Engineer: A tryptophan on a helix marks this site on 4a-hydroxytetrahydrobiopterin dehydratase from Paracoccus liaowanqingii. The binder is a nanobody, and both chains are numbered sequentially.

The target sequence: MRGRPAMSTAPAPSAWTRSATGARGAGSATTCWRWPRRCCDGPPREMPMTHPDPAAPDLASRTCTPCAAGTAPHDAATADRMLAGLTGWRMSDDARAITRRLEVKGFAKAVELANLAAWLGNRQGHHPDIAFGWGYCAVTFTTHAAGGLTDNDFICAARLDALLA

The starting nanobody: QVQLQESGGGLVQPGGSLRLSCTASESISKLVIIGWYRQISGKERELVARILIIFDSTDYSDSVKGRFTITRDNTKNTVYLQMNSLKRGDTAVYYCNAKDELSTGPGGIWGQGTQVTVSS

In silico complex, binder last:
């Protein structure tokens, strides 16, 4: 079954093979400049190592916008940078989806988390795929119209995290 | 933006009870989640109990389950935390927290906190 959808690329099992931590050379936490392309632009802005960047936008405060037909997905490097701003989300092997698996006790809490994620999707106009069972709820964001990840996916992920914090 | 005011903190002996109140400046029925967090000295803030308003359901941390009860009164725009069988480890500043659809900061909207001290 997954083989036929896997020909289309973003199966949920693949989303579990990468995480938000560590693997990115140019992640948001690097001491060098990562945004937007610090190596190719003019003089870089100096940033203290321990000082939070006051100009960085908070993903959870942003609102999802309608995705026009033909919108290009983020490339893997951009998606990696945005993922670095999240905790507990893992990118799929093809960099077209992000997933967070939430561990809970029992089935009723998994259903409640699934309903919360669905509610958020409806309010944002940008919907996740949700898998759940006894003891877990896994929420996956991707932008089907773009064939991959857009800002909306990361905005919704951050909003879900803020609700659960 | 909704504002939250906690009350009901104080000094209590181990095994005793206290009831905290959190009054919102606007209707709590329009919130997504409202609840209580606490910060034990030297530790990070942690969830105690919350009401998912949109589903009318409750959630408790394992450390307080069975001892604490969260309730609400929509007509008074107030959420209560009944704390029974208090232990010295429950000593903390207790914060009310609300999340709405337009939450603009990490974790939503916070009250100023109320001190609970469990000591003989």

Analyst: That is the target's Trp119. Every structure and outcome here is computed rather than measured, so treat effects on binding as plausible guesses.

Engineer: In the binder's CDR2, Ile54 rests against that tryptophan and Ser57 hydrogen-bonds to the target's Glu112. True or false: I54Y with S57V strengthens predicted binding.

Analyst: False; predicted binding gets much weaker. Tyr54 still meets Trp119, but Val57 touches Glu112 without a hydrogen bond, the nanobody shifts, and its Leu52 leaves Glu112. Losing a hydroxyl beside a carboxylate may be costly, though either substitution could be responsible.

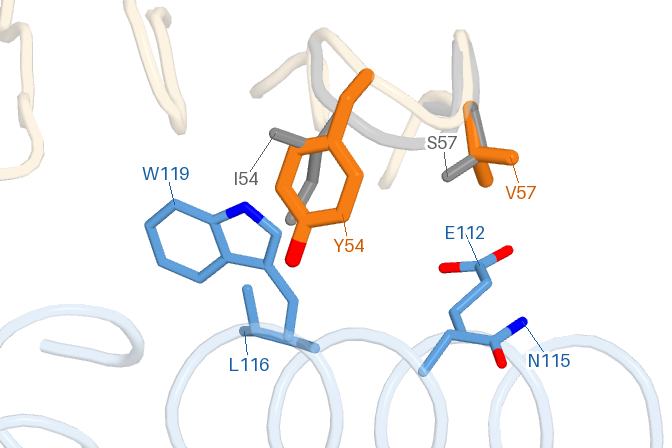
I54Y and S57V with the old binder laid onto the new pose, old side chains gray, new ones orange, and target Glu112, Asn115, Leu116 and Trp119 blue. Only one of the repeated predictions is pictured each time, with dashes for its possible hydrogen bonds; some don't hold up in repeat predictions, and the text doesn't count them.

Engineer: Ile33 in CDR1 only grazes the target's Leu163. Is the I33M variant predicted to bind worse than the parent sequence?

Analyst: No, it is about equivalent. In a shifted pose, Met33 reaches target Leu116 and binder Phe55 gains Trp119, while binder Glu101 packs less against target Arg123. These changes may cancel out, and Ile33 stays.

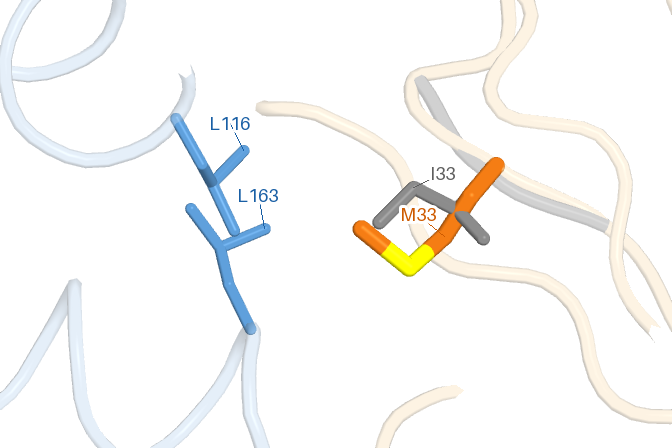
I33M near target Leu116 and Leu163, with the old binder laid onto the new pose.

Engineer: The binder's Ser57 bonds to Glu112, and Gly105 in CDR3 brushes the target's Asp58. What do S57T and G105L do to affinity?

Analyst: Nothing meaningful; predicted affinity holds steady. The pose moves, but Thr57 keeps the hydrogen bond and Leu105 finds no lasting partner, which may explain the tie. Neither is kept.

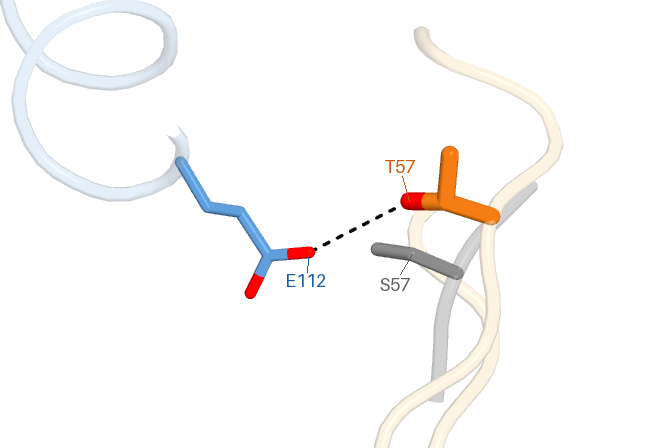
S57T beside target Glu112.

Engineer: Asp100 in CDR3 has no stable contact with the target. Can the D100P variant out-bind the parent sequence?

Analyst: Yes, it is predicted to, and it becomes the parent sequence. Pro100 only skims target Leu163, but the binder resettles, bringing its Leu102 onto target Ser61 and its Ser103 onto target Ala60. Proline restricts the backbone, so it may shape the loop to present its neighbours.

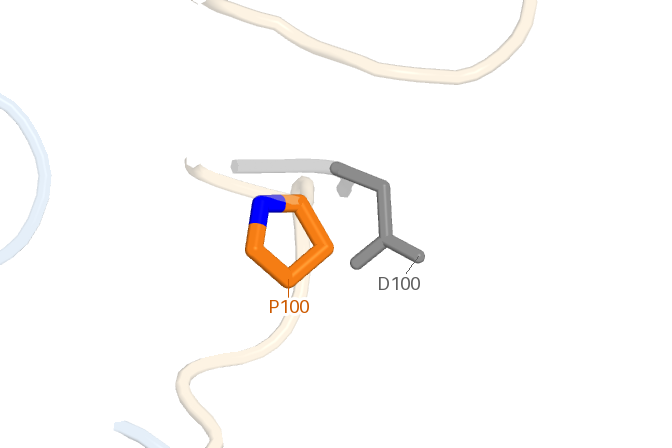
D100P, with no target residue close enough to draw.

Engineer: Glu101 in CDR3 lies against target Trp119 and Arg123, forms a salt bridge with the latter, and hydrogen-bonds through its backbone to target Arg159. True or false: E101N strengthens binding.

Analyst: False; modelled binding weakens sharply. Asn101 hardly reaches Arg123. As the pose shifts, binder Leu102 takes over contacts with Trp119 and Arg159, and binder Asp62 loses a salt bridge to target Lys105. A shorter, neutral side chain seems unable to anchor the loop here.

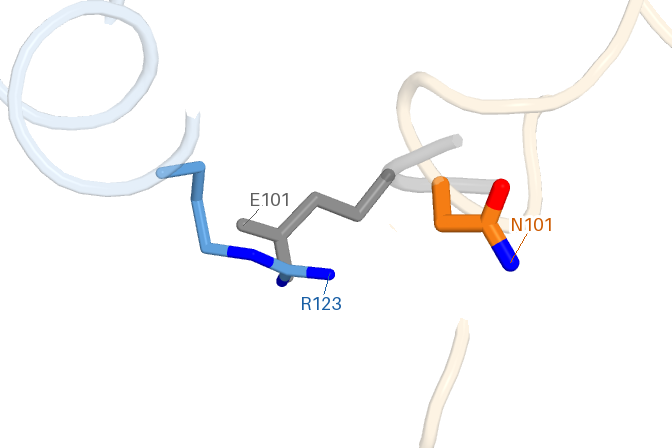
E101N near target Arg123, with the old binder laid onto the new pose.

Engineer: The binder's Val32, in CDR1, touches target Trp119 and Leu163, its Leu52 touches Glu112, and its Ile54 touches Trp119. Is a variant with V32G, L52I and I54G a worse binder?

Analyst: Yes, far worse in the prediction, with no reliable placement on the target. The glycines remove two hydrophobic side chains from around Trp119 and may loosen the loops, but no single substitution can be blamed.

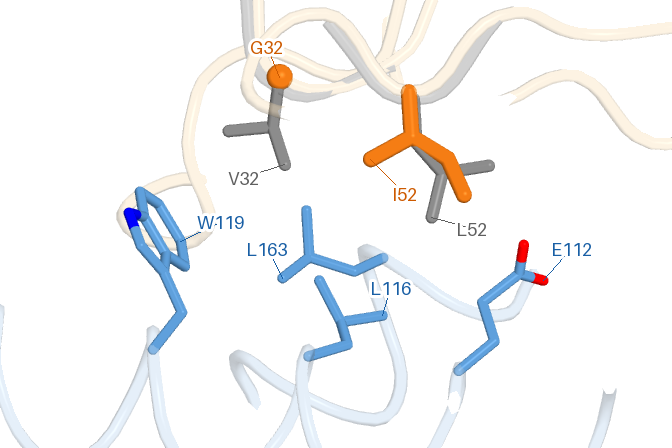
V32G and L52I laid onto the earlier pose, near target Glu112, Leu116, Trp119 and Leu163.

Engineer: In CDR1, Ile34 has no lasting contact. In CDR3, Leu102 touches target Ser61, and Ser103 meets target Ala60 with a hydrogen bond between backbones. What do I34V, L102N and S103P do to affinity?

Analyst: They raise predicted affinity, and all three carry forward. Asn102 hydrogen-bonds to target Arg159, Pro103 nestles against target Ala60 and Ala162, and Val34 stays out of contact. In the adjusted pose, binder Tyr37 loses its bond to the backbone of target Ala165, while binder Asp59 escapes the like charge of Glu112. A polar partner for arginine and a nonpolar ring against alanines plausibly help, though the credit is shared.

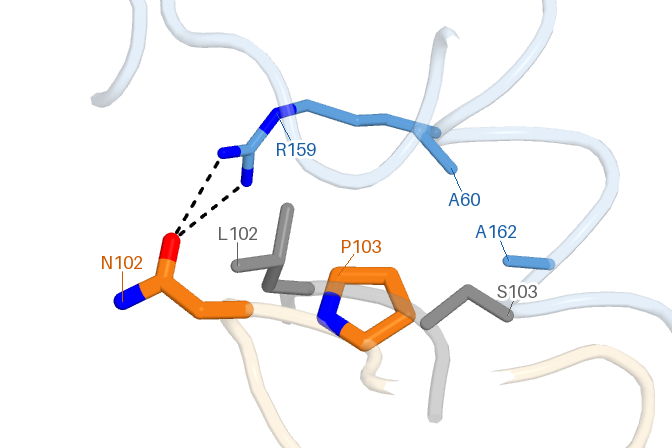
S103P and L102N near target Ala60, Arg159 and Ala162, with the old binder laid onto the new pose.

Engineer: In CDR2, Leu52 contacts target Trp16 and Glu112, Ile54 contacts Trp119, and Phe55 covers target Asn115, Leu116 and Trp119. Can a variant with L52G, I54L and F55Y out-bind the parent sequence?

Analyst: No, it is predicted to fall far short. Its pose is too uncertain to assign contacts. Removing one side chain and reshaping two may spoil the loop's fit against the helix.

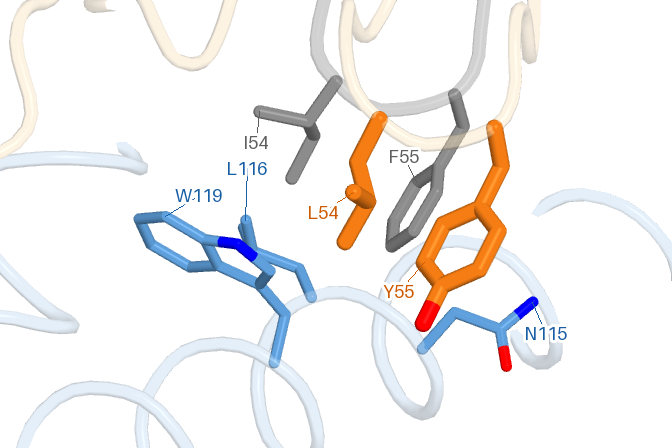
F55Y and I54L near target Asn115, Leu116 and Trp119.

Engineer: Binder Leu52 sits against Trp16 and Glu112, and binder Ser57 bonds to Glu112. True or false: L52V with S57T strengthens binding.

Analyst: True, predicted binding improves, making this the parent sequence. Both positions keep their contacts, while binder Arg45 gains target Met7 and binder Arg50 gains Trp16. The smaller valine may let its neighbours settle closer. S57T was part of an earlier tie, but neither substitution is tested alone.

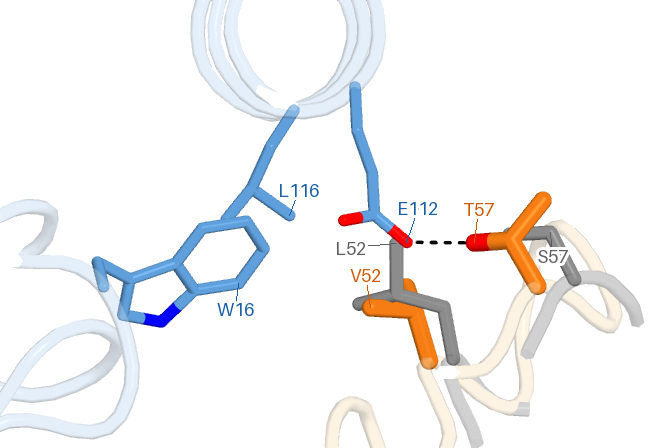
L52V and S57T near target Trp16, Glu112 and Leu116.

Engineer: Asp59 in CDR2 lies against the target's Lys109 and forms a salt bridge with it. Is the D59V variant a worse binder?

Analyst: Yes, it is predicted to be worse. Valine still touches Lys109 but cannot pair with its charge, which probably accounts for the loss.

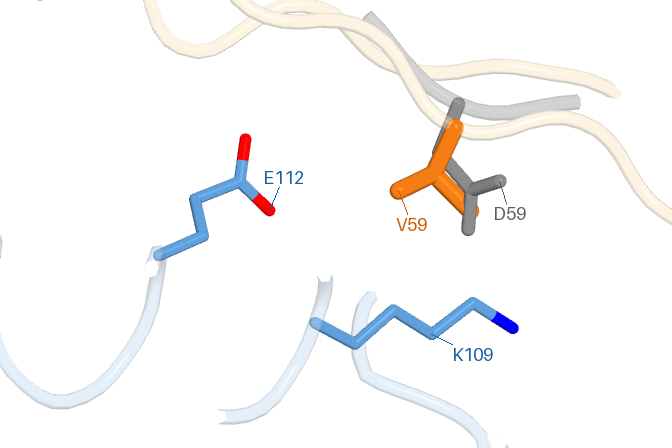
D59V near target Lys109 and Glu112.

Engineer: Binder Glu101 still has its Trp119 contact, Arg123 salt bridge and backbone bond to Arg159. What does E101Q do to affinity?

Analyst: It lowers computed affinity. Gln101 keeps the packing and hydrogen-bonds to Arg123, but the salt bridge goes, and both it and binder Asn102 lose their bonds to Arg159. Glutamine is nearly the same shape as glutamate, so the charge appears to matter.

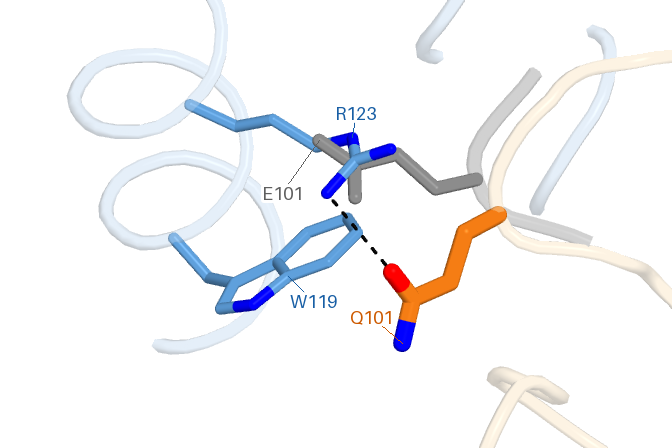
E101Q near target Trp119 and Arg123.

Engineer: Binder Thr57 hydrogen-bonds to target Glu112. Can the T57V variant out-bind the parent sequence?

Analyst: No, its predicted binding falls short. Val57 touches Glu112 without bonding. Binder Phe55 gains Trp119, but the binder's Arg45 and Val52 lose Met7 and Glu112 respectively. Valine replaces threonine's hydroxyl with a methyl, suggesting that the hydroxyl is what suits this spot.

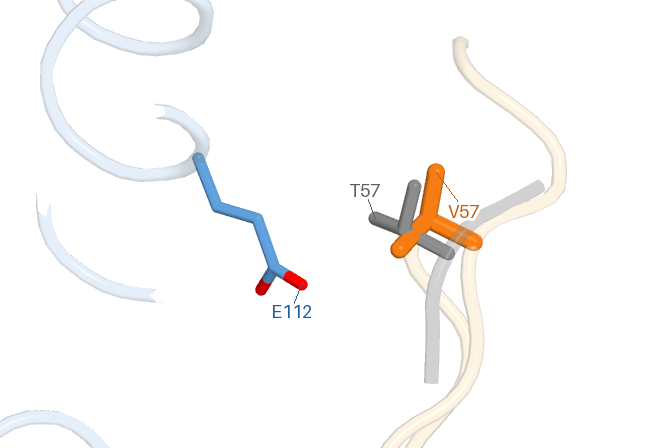
T57V beside target Glu112.

Engineer: On the binder, Ile54 meets Trp119, Asp59 pairs with Lys109, and Gly105 has no stable partner. True or false: I54L, D59E and G105D together strengthen binding.

Analyst: False; binding is expected to be much weaker. Leu54 keeps Trp119, but Glu59 touches Lys109 without a salt bridge. The nanobody moves, losing contacts with target Met7, Ala12 and Trp16. Even conservative swaps may upset the geometry, though the added charge at 105 could also contribute.

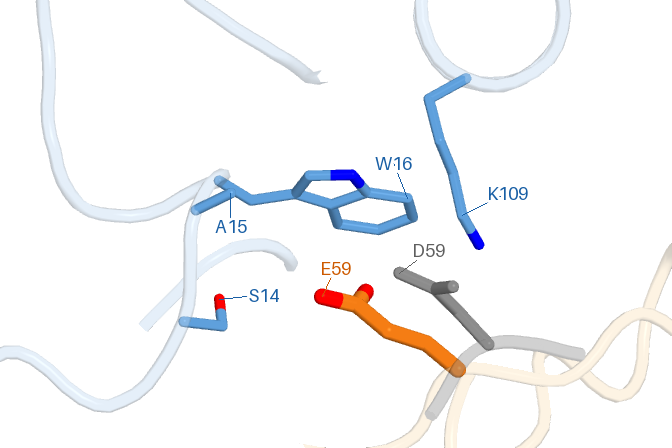
D59E near target Ser14, Ala15, Trp16 and Lys109.

Engineer: In CDR3, Pro103 rests on target Ala60 and Ala162, Pro106 has no lasting contact, and Gly107 grazes target Ala165. Is a variant with P103K, P106Q and G107F a worse binder?

Analyst: Yes, by a wide predicted margin. Lys103 makes a backbone bond to Arg159 but gives up both alanines, and the other two find no steady partner. The pose changes, and binder Ile33 and Arg45 lose their packing. Removing two prolines and a glycine may reshape the loop.

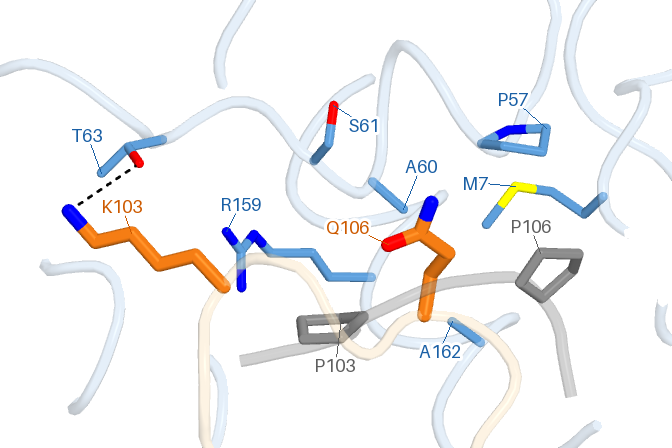
P103K and P106Q near target Met7, Ala60, Arg159 and Ala162, with the old binder laid onto the new pose.

Engineer: The binder's Asp59 and Glu101 form salt bridges with target Lys109 and Arg123 respectively. What do D59V and E101D do to affinity?

Analyst: They lower predicted affinity greatly. Val59 only skims Lys109 and Glu112. Asp101 keeps glutamate's interactions, but the binder shifts and sheds contacts with target Met7, Ala12 and Trp16. D59V alone costs less, so the shorter acid may hold Arg123 at the expense of the fit elsewhere.

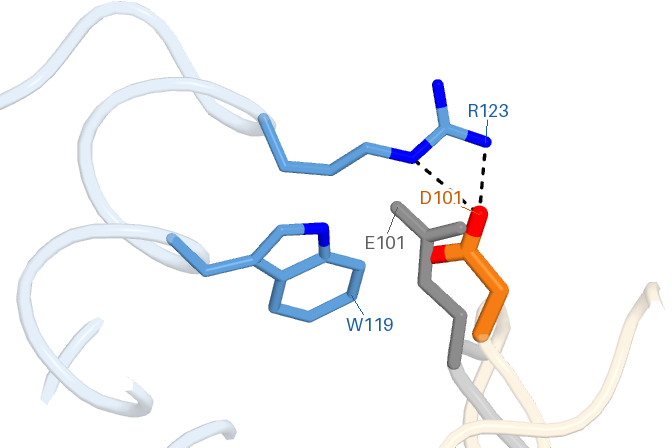
E101D near target Trp119 and Arg123.

Engineer: Binder Pro106 makes no consistent contact with the target. Can the P106D variant out-bind the parent sequence?

Analyst: No, it falls far short in the prediction. Asp106 has no steady partner either, so local contacts don't explain it. Binder Pro103 gains Arg159, but binder Arg50 loses its salt bridge to Glu112, and framework contacts with target Met7 and Ala12 disappear. Loop shape or the added charge may act indirectly.

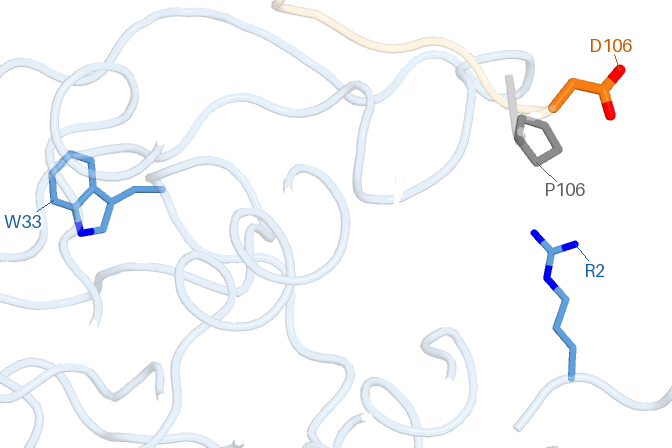
P106D with target Arg2 and Trp33.

Engineer: On the binder, Phe55 lies against Asn115 and Leu116, Glu101 engages Trp119, Arg123 and Arg159, and Pro106 has no regular partner. True or false: F55H, E101W and P106Q strengthen binding.

Analyst: False; computed binding is far weaker, and no dependable pose emerges. That fits the other losses of charge at 101, although all three substitutions could contribute.

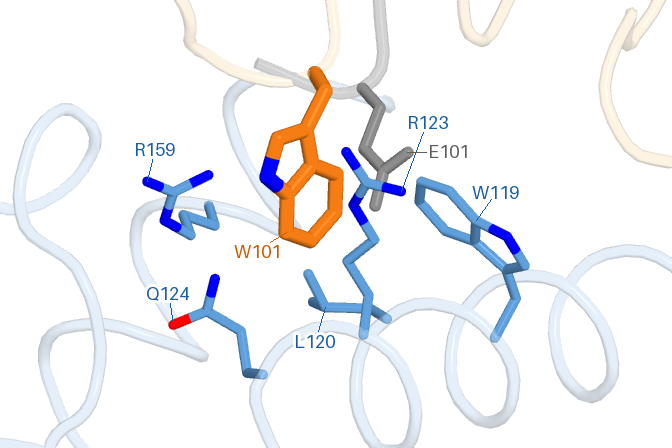
E101W near target Trp119, Leu120, Arg123, Gln124 and Arg159.

Engineer: Binder Ile33 now contacts target Trp16 and Leu163, while its Phe55 covers Asn115 and Leu116 and its Thr57 bonds to Glu112. Is a variant with I33S, F55Y and T57S a worse binder?

Analyst: Yes, it is predicted to be far worse. Ser33 loses contact and Ser57 scarcely reaches Glu112, although Tyr55 meets Trp119 and bonds to the backbone of Asn115. The shifted framework regains its bond to target Ala165 but leaves Met7, Ala12 and Ala15. Lost hydrophobic bulk at 33 is one plausible cause among the three.

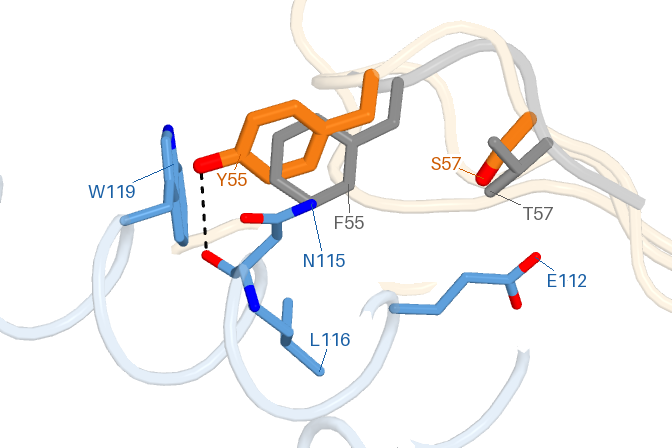
F55Y and T57S near target Glu112, Asn115, Leu116 and Trp119.

Engineer: Which design comes out best overall?

Analyst: The one carrying I34V, L52V, S57T, D100P, L102N and S103P. It is predicted to bind far better than the starting nanobody, with a confidently modelled interface.

Its sequence: QVQLQESGGGLVQPGGSLRLSCTASESISKLVIVGWYRQISGKERELVARIVIIFDTTDYSDSVKGRFTITRDNTKNTVYLQMNSLKRGDTAVYYCNAKPENPTGPGGIWGQGTQVTVSS

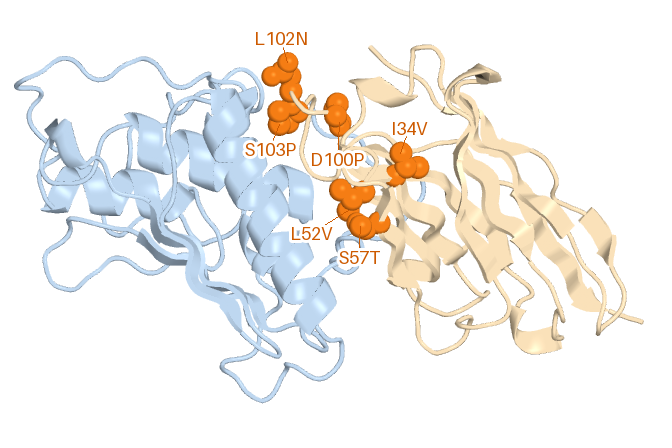
The whole final complex, target pale blue and binder pale orange, with side chains that differ from the start as orange spheres.

Engineer: What does this target want from a binder?

Analyst: The predictions most clearly favor three polar anchors: glutamate at binder position 101 for target Arg123, aspartate at 59 for target Lys109, and a hydroxyl at 57 for target Glu112.

They also favor hydrophobic cover, with binder Val32 and Ile54 on target Trp119, Ile33 and Val52 on target Trp16, and Phe55 on target Asn115 and Leu116, though that evidence comes mostly from combined substitutions. In CDR3 they favor prolines at 100 and 106, probably for loop shape, and Asn102 with Pro103 facing target Arg159, Ala60 and Ala162.

They argue against neutralizing either acid, removing the hydroxyl or cutting the hydrophobic side chains down to glycine or serine, and less certainly against changing the acids' lengths. Many weaker predicted binders also lose framework contacts with target Met7 and Ala12, so avoid loop substitutions that disturb the fit elsewhere.